Interviewer: The target is the enamine deaminase RidA from unclassified Betaproteobacteria, with this sequence: MVTYRNPNTVRKPGAHYSQAAEVRPGARYLYIAGQTGRLPDDTIRVGIDAQAEQALHNLKAVLEDAGMGLEDLVDTTAYLVNPDHTAALKRAQETVLGDIKPPNTVVCVARLAHPEYLIEIHAVAAKEP

The starting design is a 63-residue minibinder: GNLWDELSPAQQRRVERIVRNHERAYGARVPRVQVTRDDKLGPAYRVLIVNRKGDALFYRLRR

Backbone model:
């Protein structure tokens, strides 16, 4: 089981993440490749809101394949090509994650591996065996 | 300015399948697709698919 921690000795996190995730000994880990706004049919959704939602849905699908859920996320990193897109990411997190608030880092990069990608989300999850 | 007719019949069928799936998924028609060249990742066509509600997809075909 993963425990999110938010000590009052650092700034209070925003609405959509926690400061740390603690994993008990003996957990199995899932290291999840970056997820984008790409669908299984190789199309890419257009626009940052659609891509952020799709990336999180793709992440959920990978978790489900491993017998895990979004509540098992212990680390997430979002890569954006435009800092003005952070509001859309927060909206997508609210829609898809709801009250689940894994640690999250957001950084902006010059480009992602495909010219249509606006966002990529890398993640790690952990669950008891 | 639409390069649809440059696509092979197999490529056209693949795009048409994507369009039908998109129409079913979002309950709205796609009136047409737009095909342009985009060689940023090697020779390719870029297909833009937009339904009447504004839900849009990119799809890339090797040229």
């Amino acid at each position: 089981m993963v425990t999110y921690r938010n000590p009052n000795t650092v700034r209070k996190p925003g609405a959509h993440y926690s400061q740390a995730a603690e994993v008990r000994p003996g957990a199995r880990y899932l290291y999840i490749a970056g997820q984008t706004g790409r669908l299984p049919d190789d199309t890419i959704r257009v626009g940052i809101d659609a891509q952020a939602e799709q990336a999180l849905h793709n992440l959920k699908a990978v978790l489900e394949d491993a017998g895990m859920g979004l509540e098992d996320l212990v680390d997430t990193t979002a890569y954006l090509v435009n800092p003005d897109h952070t509001a859309a990411l927060k909206r997508a997190q609210e829609t898809v994650l709801g009250d689940i608030k894994p640690p999250n880092t957001v950084v902006c990069v010059a480009r992602l591996a495909h010219p249509e990608y606006l966002i990529e989300i890398h993640a790690v999850a952990a669950k008891e065996p | 300015g639409n390069l649809w007719d440059e696509l092979s019949p197999a490529q056209q069928r693949r795009v048409e399948r994507i369009v039908r799936n998109h129409e079913r998924a979002y309950g709205a028609r796609v009136p047409r697709v737009q095909v342009t060249r985009d060689d940023k990742l090697g020779p390719a066509y870029r297909v833009l698919i937009v339904n009447r509600k504004g839900d849009a997809l990119f799809y890339r075909l090797r040229r």

Where does it sit on the target?

Designer: Mainly against two target loops, one around T43 to V46 and the other around H114 to E116. The binder's third strand pairs with the first of these through backbone hydrogen bonds. Every structure and binding effect here is computed, and none is measured.

Interviewer: Each step makes swaps in the best binder so far, the template. Does F58→V give the target a stronger partner?

Designer: Yes, a stronger one is predicted. On the third strand, valine keeps the backbone hydrogen bond to target I44 and the packing against V46 and E116, and also rests against I44. Its compact, branched shape probably fits better, and it suits a strand. This becomes the template.

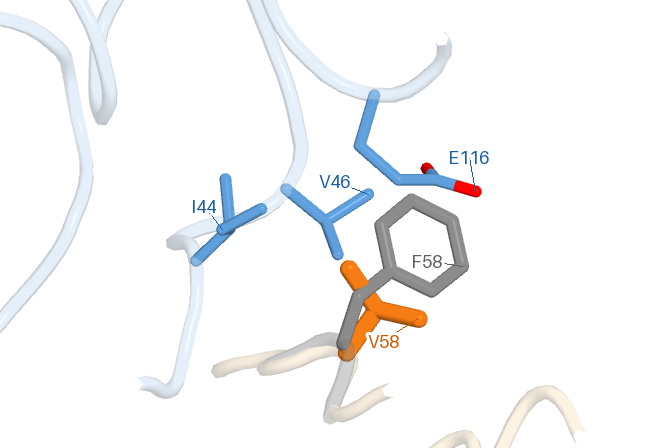
Binder swap F58→V, with the old side chain gray, the new one orange, and target I44, V46 and E116 blue. Only one of the repeated predictions is pictured each time, with dashes for its possible hydrogen bonds; the text goes by what most predictions agree on, which may be fewer bonds.

Interviewer: Is Y59→K predicted to strengthen or weaken binding?

Designer: Neither; predicted binding stays about the same. This third-strand tyrosine lies against target D42 and T43. Lysine keeps the T43 contact and forms a salt bridge with D42, but the cost of drawing charges out of water may cancel the benefit. The template keeps tyrosine.

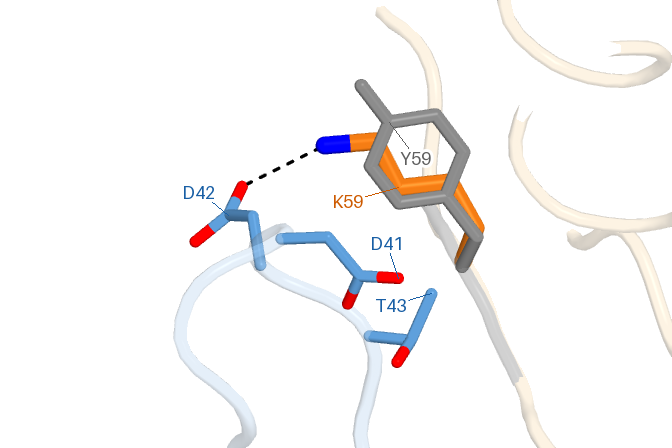
Y59→K beside target D41, D42 and T43.

Interviewer: Is binding diminished with L57→K and R60→M together?

Designer: Yes, greatly diminished in the prediction, so both are dropped. On the template's third strand, L57 nestles against target T43 and R45, while R60 only grazes target H114. The variant cannot be placed reliably. Lysine may be repelled by target R45, though either swap could be responsible.

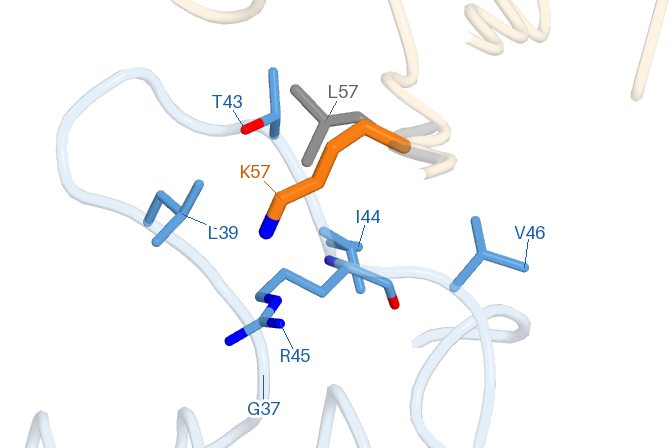
L57→K overlaid on the template's pose, near target L39, T43 and R45.

Interviewer: Any binding penalty from L41→Y with L57→Y?

Designer: None is predicted, and no bonus either. Binder loop position 41 keeps target P115 and trades H114 for R111. Position 57 keeps target R45 and trades T43 for L39. Binder K40 also loses target P115, while binder R60 picks up P115 and E116. The exchanges seem to balance, and the template stands.

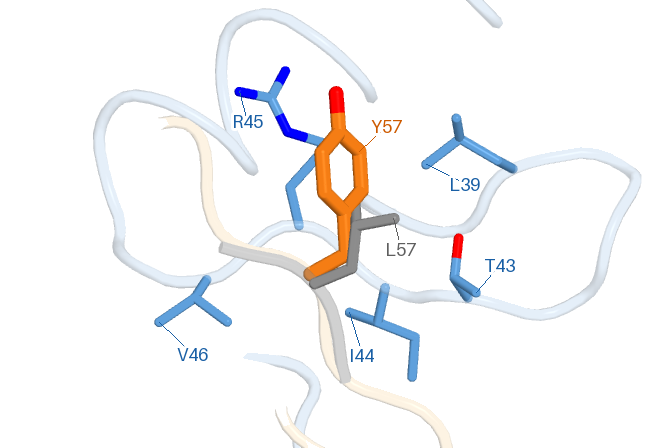
L57→Y among target L39, T43 and R45.

Interviewer: Does R46→H with A56→L do anything to binding at all?

Designer: Yes, it sharply weakens predicted binding, and neither swap is kept. Binder R46, on the second strand, forms a salt bridge with target E116. Binder A56, on the third, sits against target V46 and shares a backbone hydrogen bond with it. The variant has no dependable placement, but mostly neutral histidine would likely lose the bridge, and leucine may crowd the strand pairing.

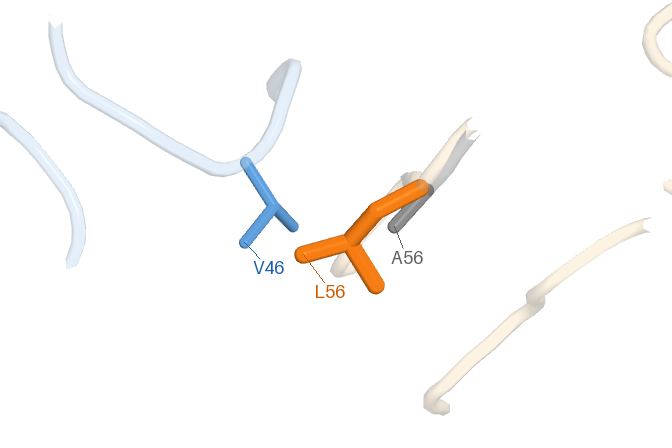
A56→L overlaid on the template's pose, beside target V46.

Interviewer: Tell me whether R46→H with A56→W raises, lowers or preserves binding.

Designer: It lowers modelled binding severely, leaving the template unchanged. Again no clear bound arrangement emerges. Tryptophan would need still more room beside target V46, but both variants share R46→H, so I can't separate crowding from loss of the salt bridge.

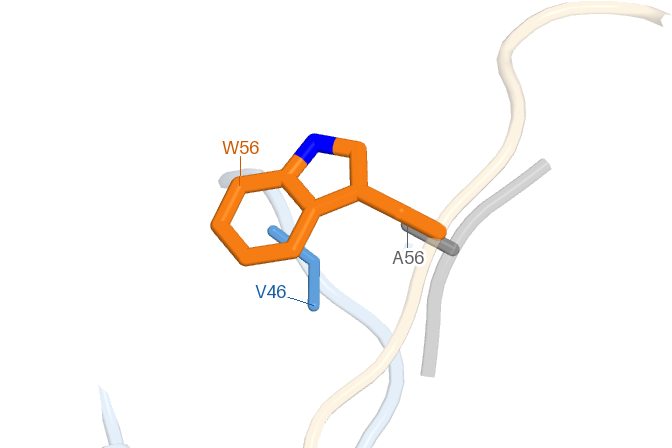
A56→W overlaid on the template's pose, beside target V46.

Interviewer: Could you check whether G1→R with L57→R makes a stronger partner?

Designer: No, a much weaker one is predicted, and both are discarded. G1, at the binder's tip, has no lasting target contact, whereas L57 touches target T43 and R45. How the variant would sit is uncertain. A second setback with a positive charge at 57 suggests repulsion from target R45, although neither case isolates that swap.

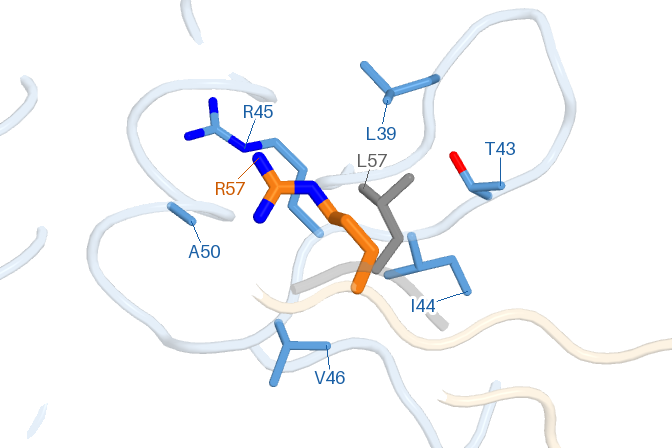
L57→R overlaid on the template's pose, near target L39, T43 and R45.

Interviewer: Should P31→V with L41→W strengthen or weaken binding?

Designer: Neither; computed binding is about level, so neither carries forward. Binder loop position 31 makes no steady target contact either way. Tryptophan at 41 keeps target H114 and P115 and reaches R111 and A113, while binder R60 replaces K40 against target P115. Covering more surface brings no evident reward here.

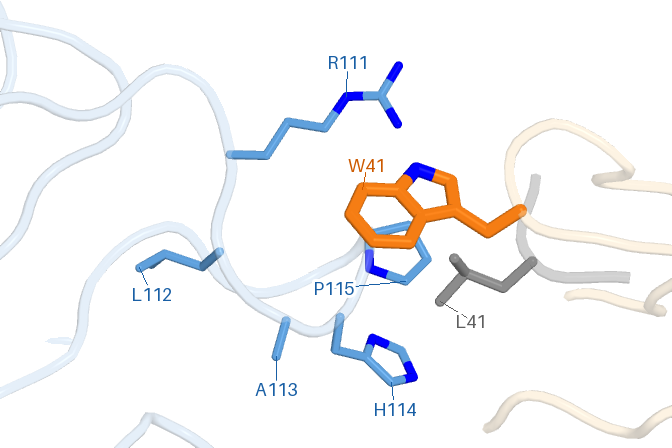
L41→W beside target R111, A113, H114 and P115.

Interviewer: Is binding diminished in the I18→S variant?

Designer: Yes, the predicted loss is large. Isoleucine reaches from the binder's first helix to target T43, and with serine the complex has no trustworthy arrangement. A small polar side chain probably gives up nonpolar packing against the threonine and may also unsettle the helix. Isoleucine stays.

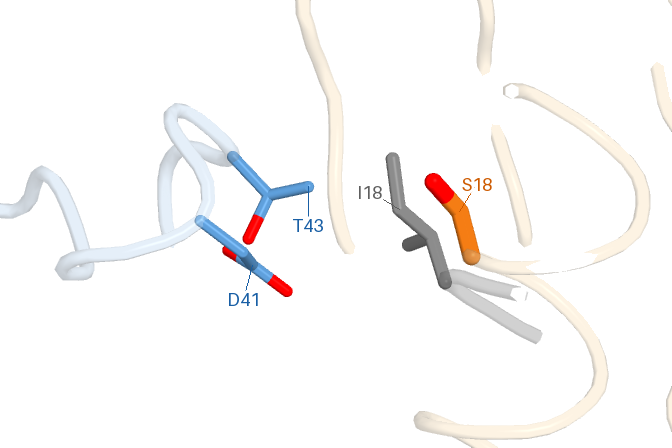
I18→S near target D41 and T43.

Interviewer: Any penalty from V58→Y?

Designer: Yes, a heavy predicted penalty, so valine remains. It fits against target I44, V46 and E116, whereas the tyrosine variant finds no convincing position. Phenylalanine also trails valine, which suggests limited room, and tyrosine's extra hydroxyl may worsen the fit.

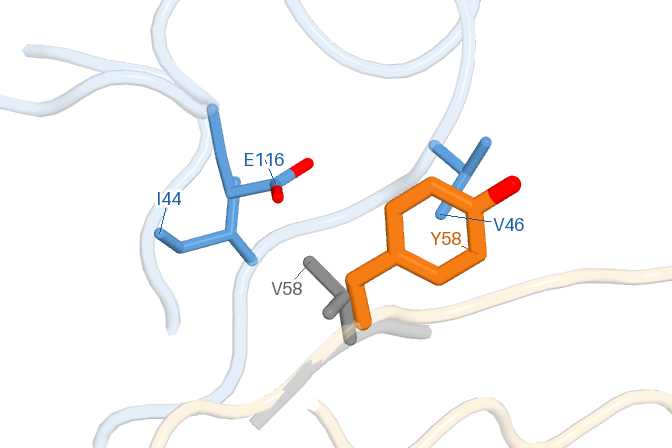
V58→Y overlaid on the template's pose, with target I44, V46 and E116.

Interviewer: Does R60→Y do anything to binding?

Designer: Yes, it strengthens predicted binding. Where arginine merely brushes target H114, tyrosine lies against H114 and E116 and hydrogen-bonds to E116. A flat ring with a hydrogen-bond donor plausibly suits that loop, even though binder V58 loses its contact with target V46. Y60 joins the template.

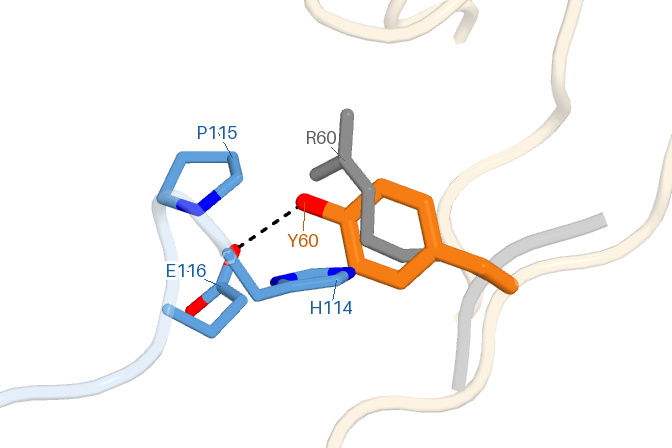
R60→Y beside target H114, P115 and E116.

Interviewer: Does K40→R with Y59→L raise, lower or preserve binding?

Designer: It raises computed binding, and both enter the template. In the binder's loop, arginine retains lysine's contact with target P115 and adds a salt bridge to E116. Leucine at 59 touches target D42 and T43, as tyrosine does. The new bridge is a plausible explanation, but the swaps come together, so neither gets sole credit.

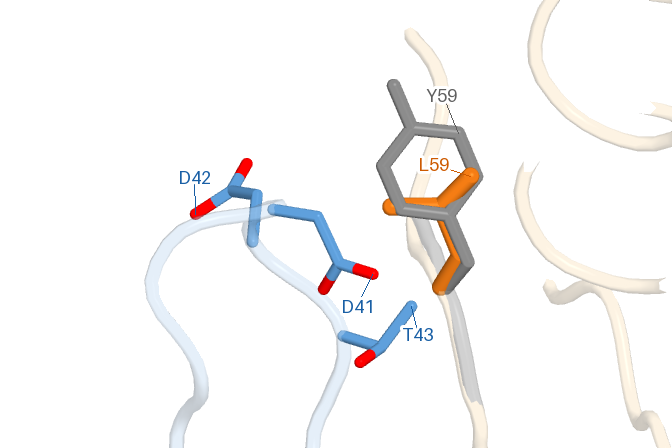
Y59→L beside target D41, D42 and T43.

Interviewer: Would L57→W with Y60→N give the target a stronger partner than this template?

Designer: Yes, a stronger one is expected, and it becomes the template. Tryptophan keeps target T43 and R45 and extends to L39, offering a broad, uncharged face. Asparagine gives up tyrosine's packing and its bond to target E116, but hydrogen-bonds to H114.

Contacts shift elsewhere too. Binder H22 gains a hydrogen bond to target D41 and packing against T43. Binder R14 loses its hydrogen bond to target D41's backbone, binder Y26 loses one to target R45, and binder V58 stops packing against target I44. The gain can't be assigned to either swap alone.

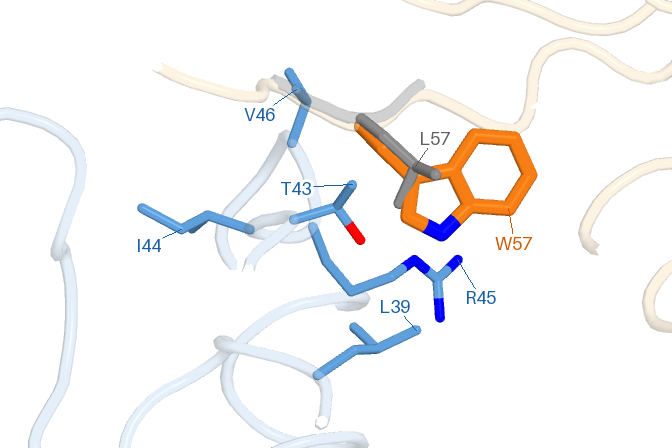
L57→W among target L39, T43 and R45.

Interviewer: Is Y26→E predicted to strengthen or weaken binding?

Designer: Neither; the prediction hardly moves, and tyrosine stays. This first-helix residue now only skims target L39, R45 and Q54, and glutamate holds no steady contact. Binder D55 and A56 gain polar contacts with target R45, and binder I18 reaches target D41, while binder H22 loses target T43. Position 26 appears peripheral in this template.

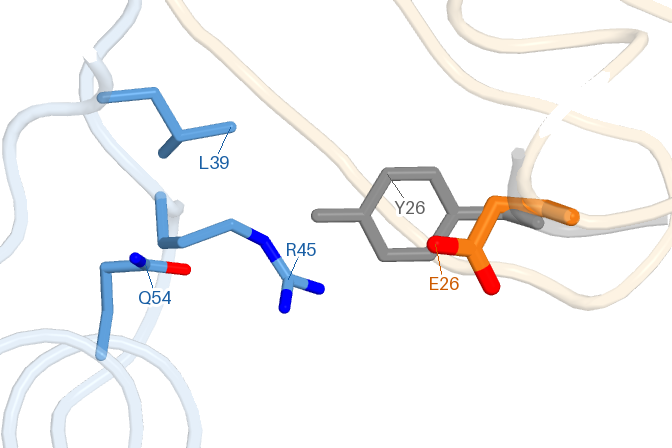
Y26→E near target L39, R45 and Q54.

Interviewer: Is binding diminished with V58→G?

Designer: Yes, modelled binding is diminished. Glycine preserves the backbone hydrogen bond to target I44 but loses valine's packing against E116, and a new contact between binder I18 and target D41 doesn't compensate. Glycine's flexibility may also loosen the strand. The template keeps valine.

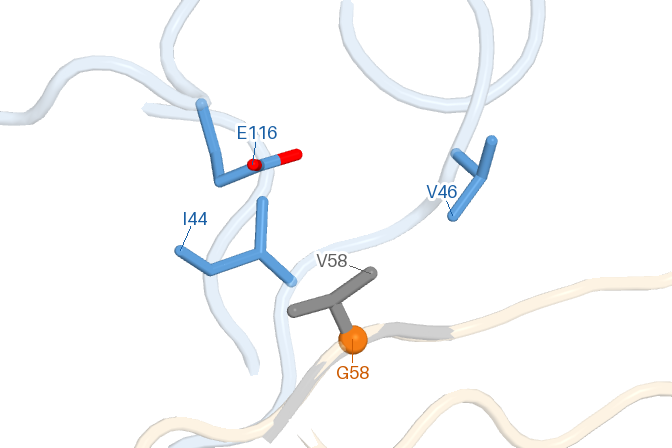
V58→G with target I44, V46 and E116.

Interviewer: Any binding penalty from I18→A?

Designer: Yes, a penalty is predicted, so isoleucine is retained. It packs against target T43, whereas alanine scarcely reaches T43 or D41, although binder H22 gains a hydrogen bond to T43. Since alanine suits helices well, lost nonpolar bulk is the likelier cause, which also fits the serine result.

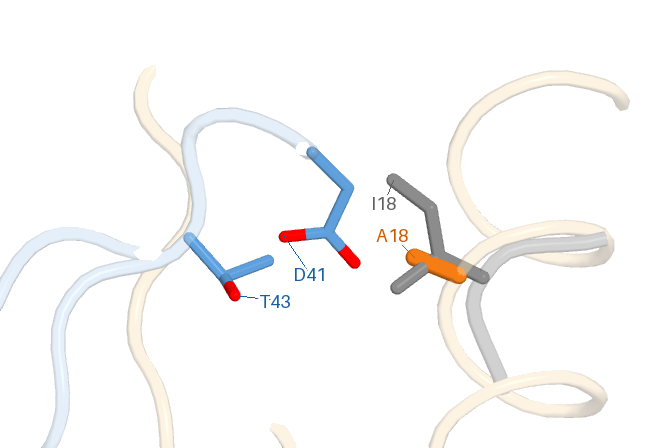
I18→A near target D41 and T43.

Interviewer: Which design comes out best overall?

Designer: The one carrying K40→R, L57→W, F58→V, Y59→L and R60→N relative to the start. It is predicted to bind far better than the starting design, with a confidently modelled interface. Its sequence is: GNLWDELSPAQQRRVERIVRNHERAYGARVPRVQVTRDDRLGPAYRVLIVNRKGDAWVLNLRR

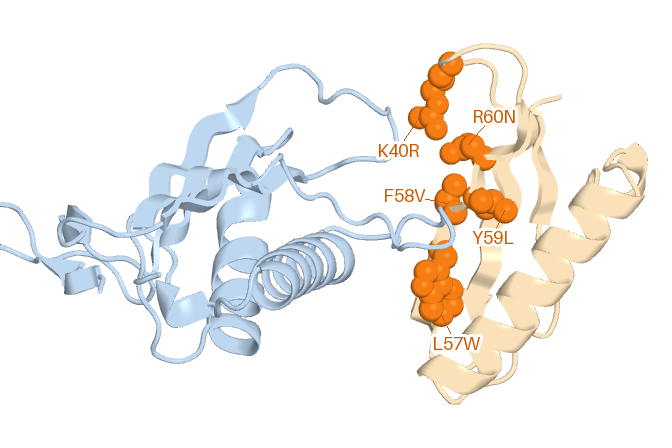
The whole final complex, with the target pale blue, the binder pale orange and side chains that differ from the start as orange spheres.

Interviewer: So what does this target want from a binder?

Designer: The predictions favor a strand whose backbone pairs with target V46 and I44 through binder positions 56 and 58, with alanine at 56 and compact valine at 58. Beside them, the best design lays tryptophan 57 across target L39, T43 and R45, and leucine at the more tolerant position 59 against target D42 and T43. From the helix, they favor a substantial nonpolar side chain at 18 against target T43.

At the other target loop, the favored design has binder R40 and R46 forming salt bridges with target E116, and binder L41 against target H114 and P115. Position 60 does well with an uncharged hydrogen-bonding residue: tyrosine as a single swap, or asparagine alongside W57.

The predictions argue against shrinking binder position 18 and against glycine or aromatic rings at 58. With less certainty, because those swaps come in pairs, they also disfavor a positive charge at 57, and bulk at 56 combined with the loss of arginine at 46.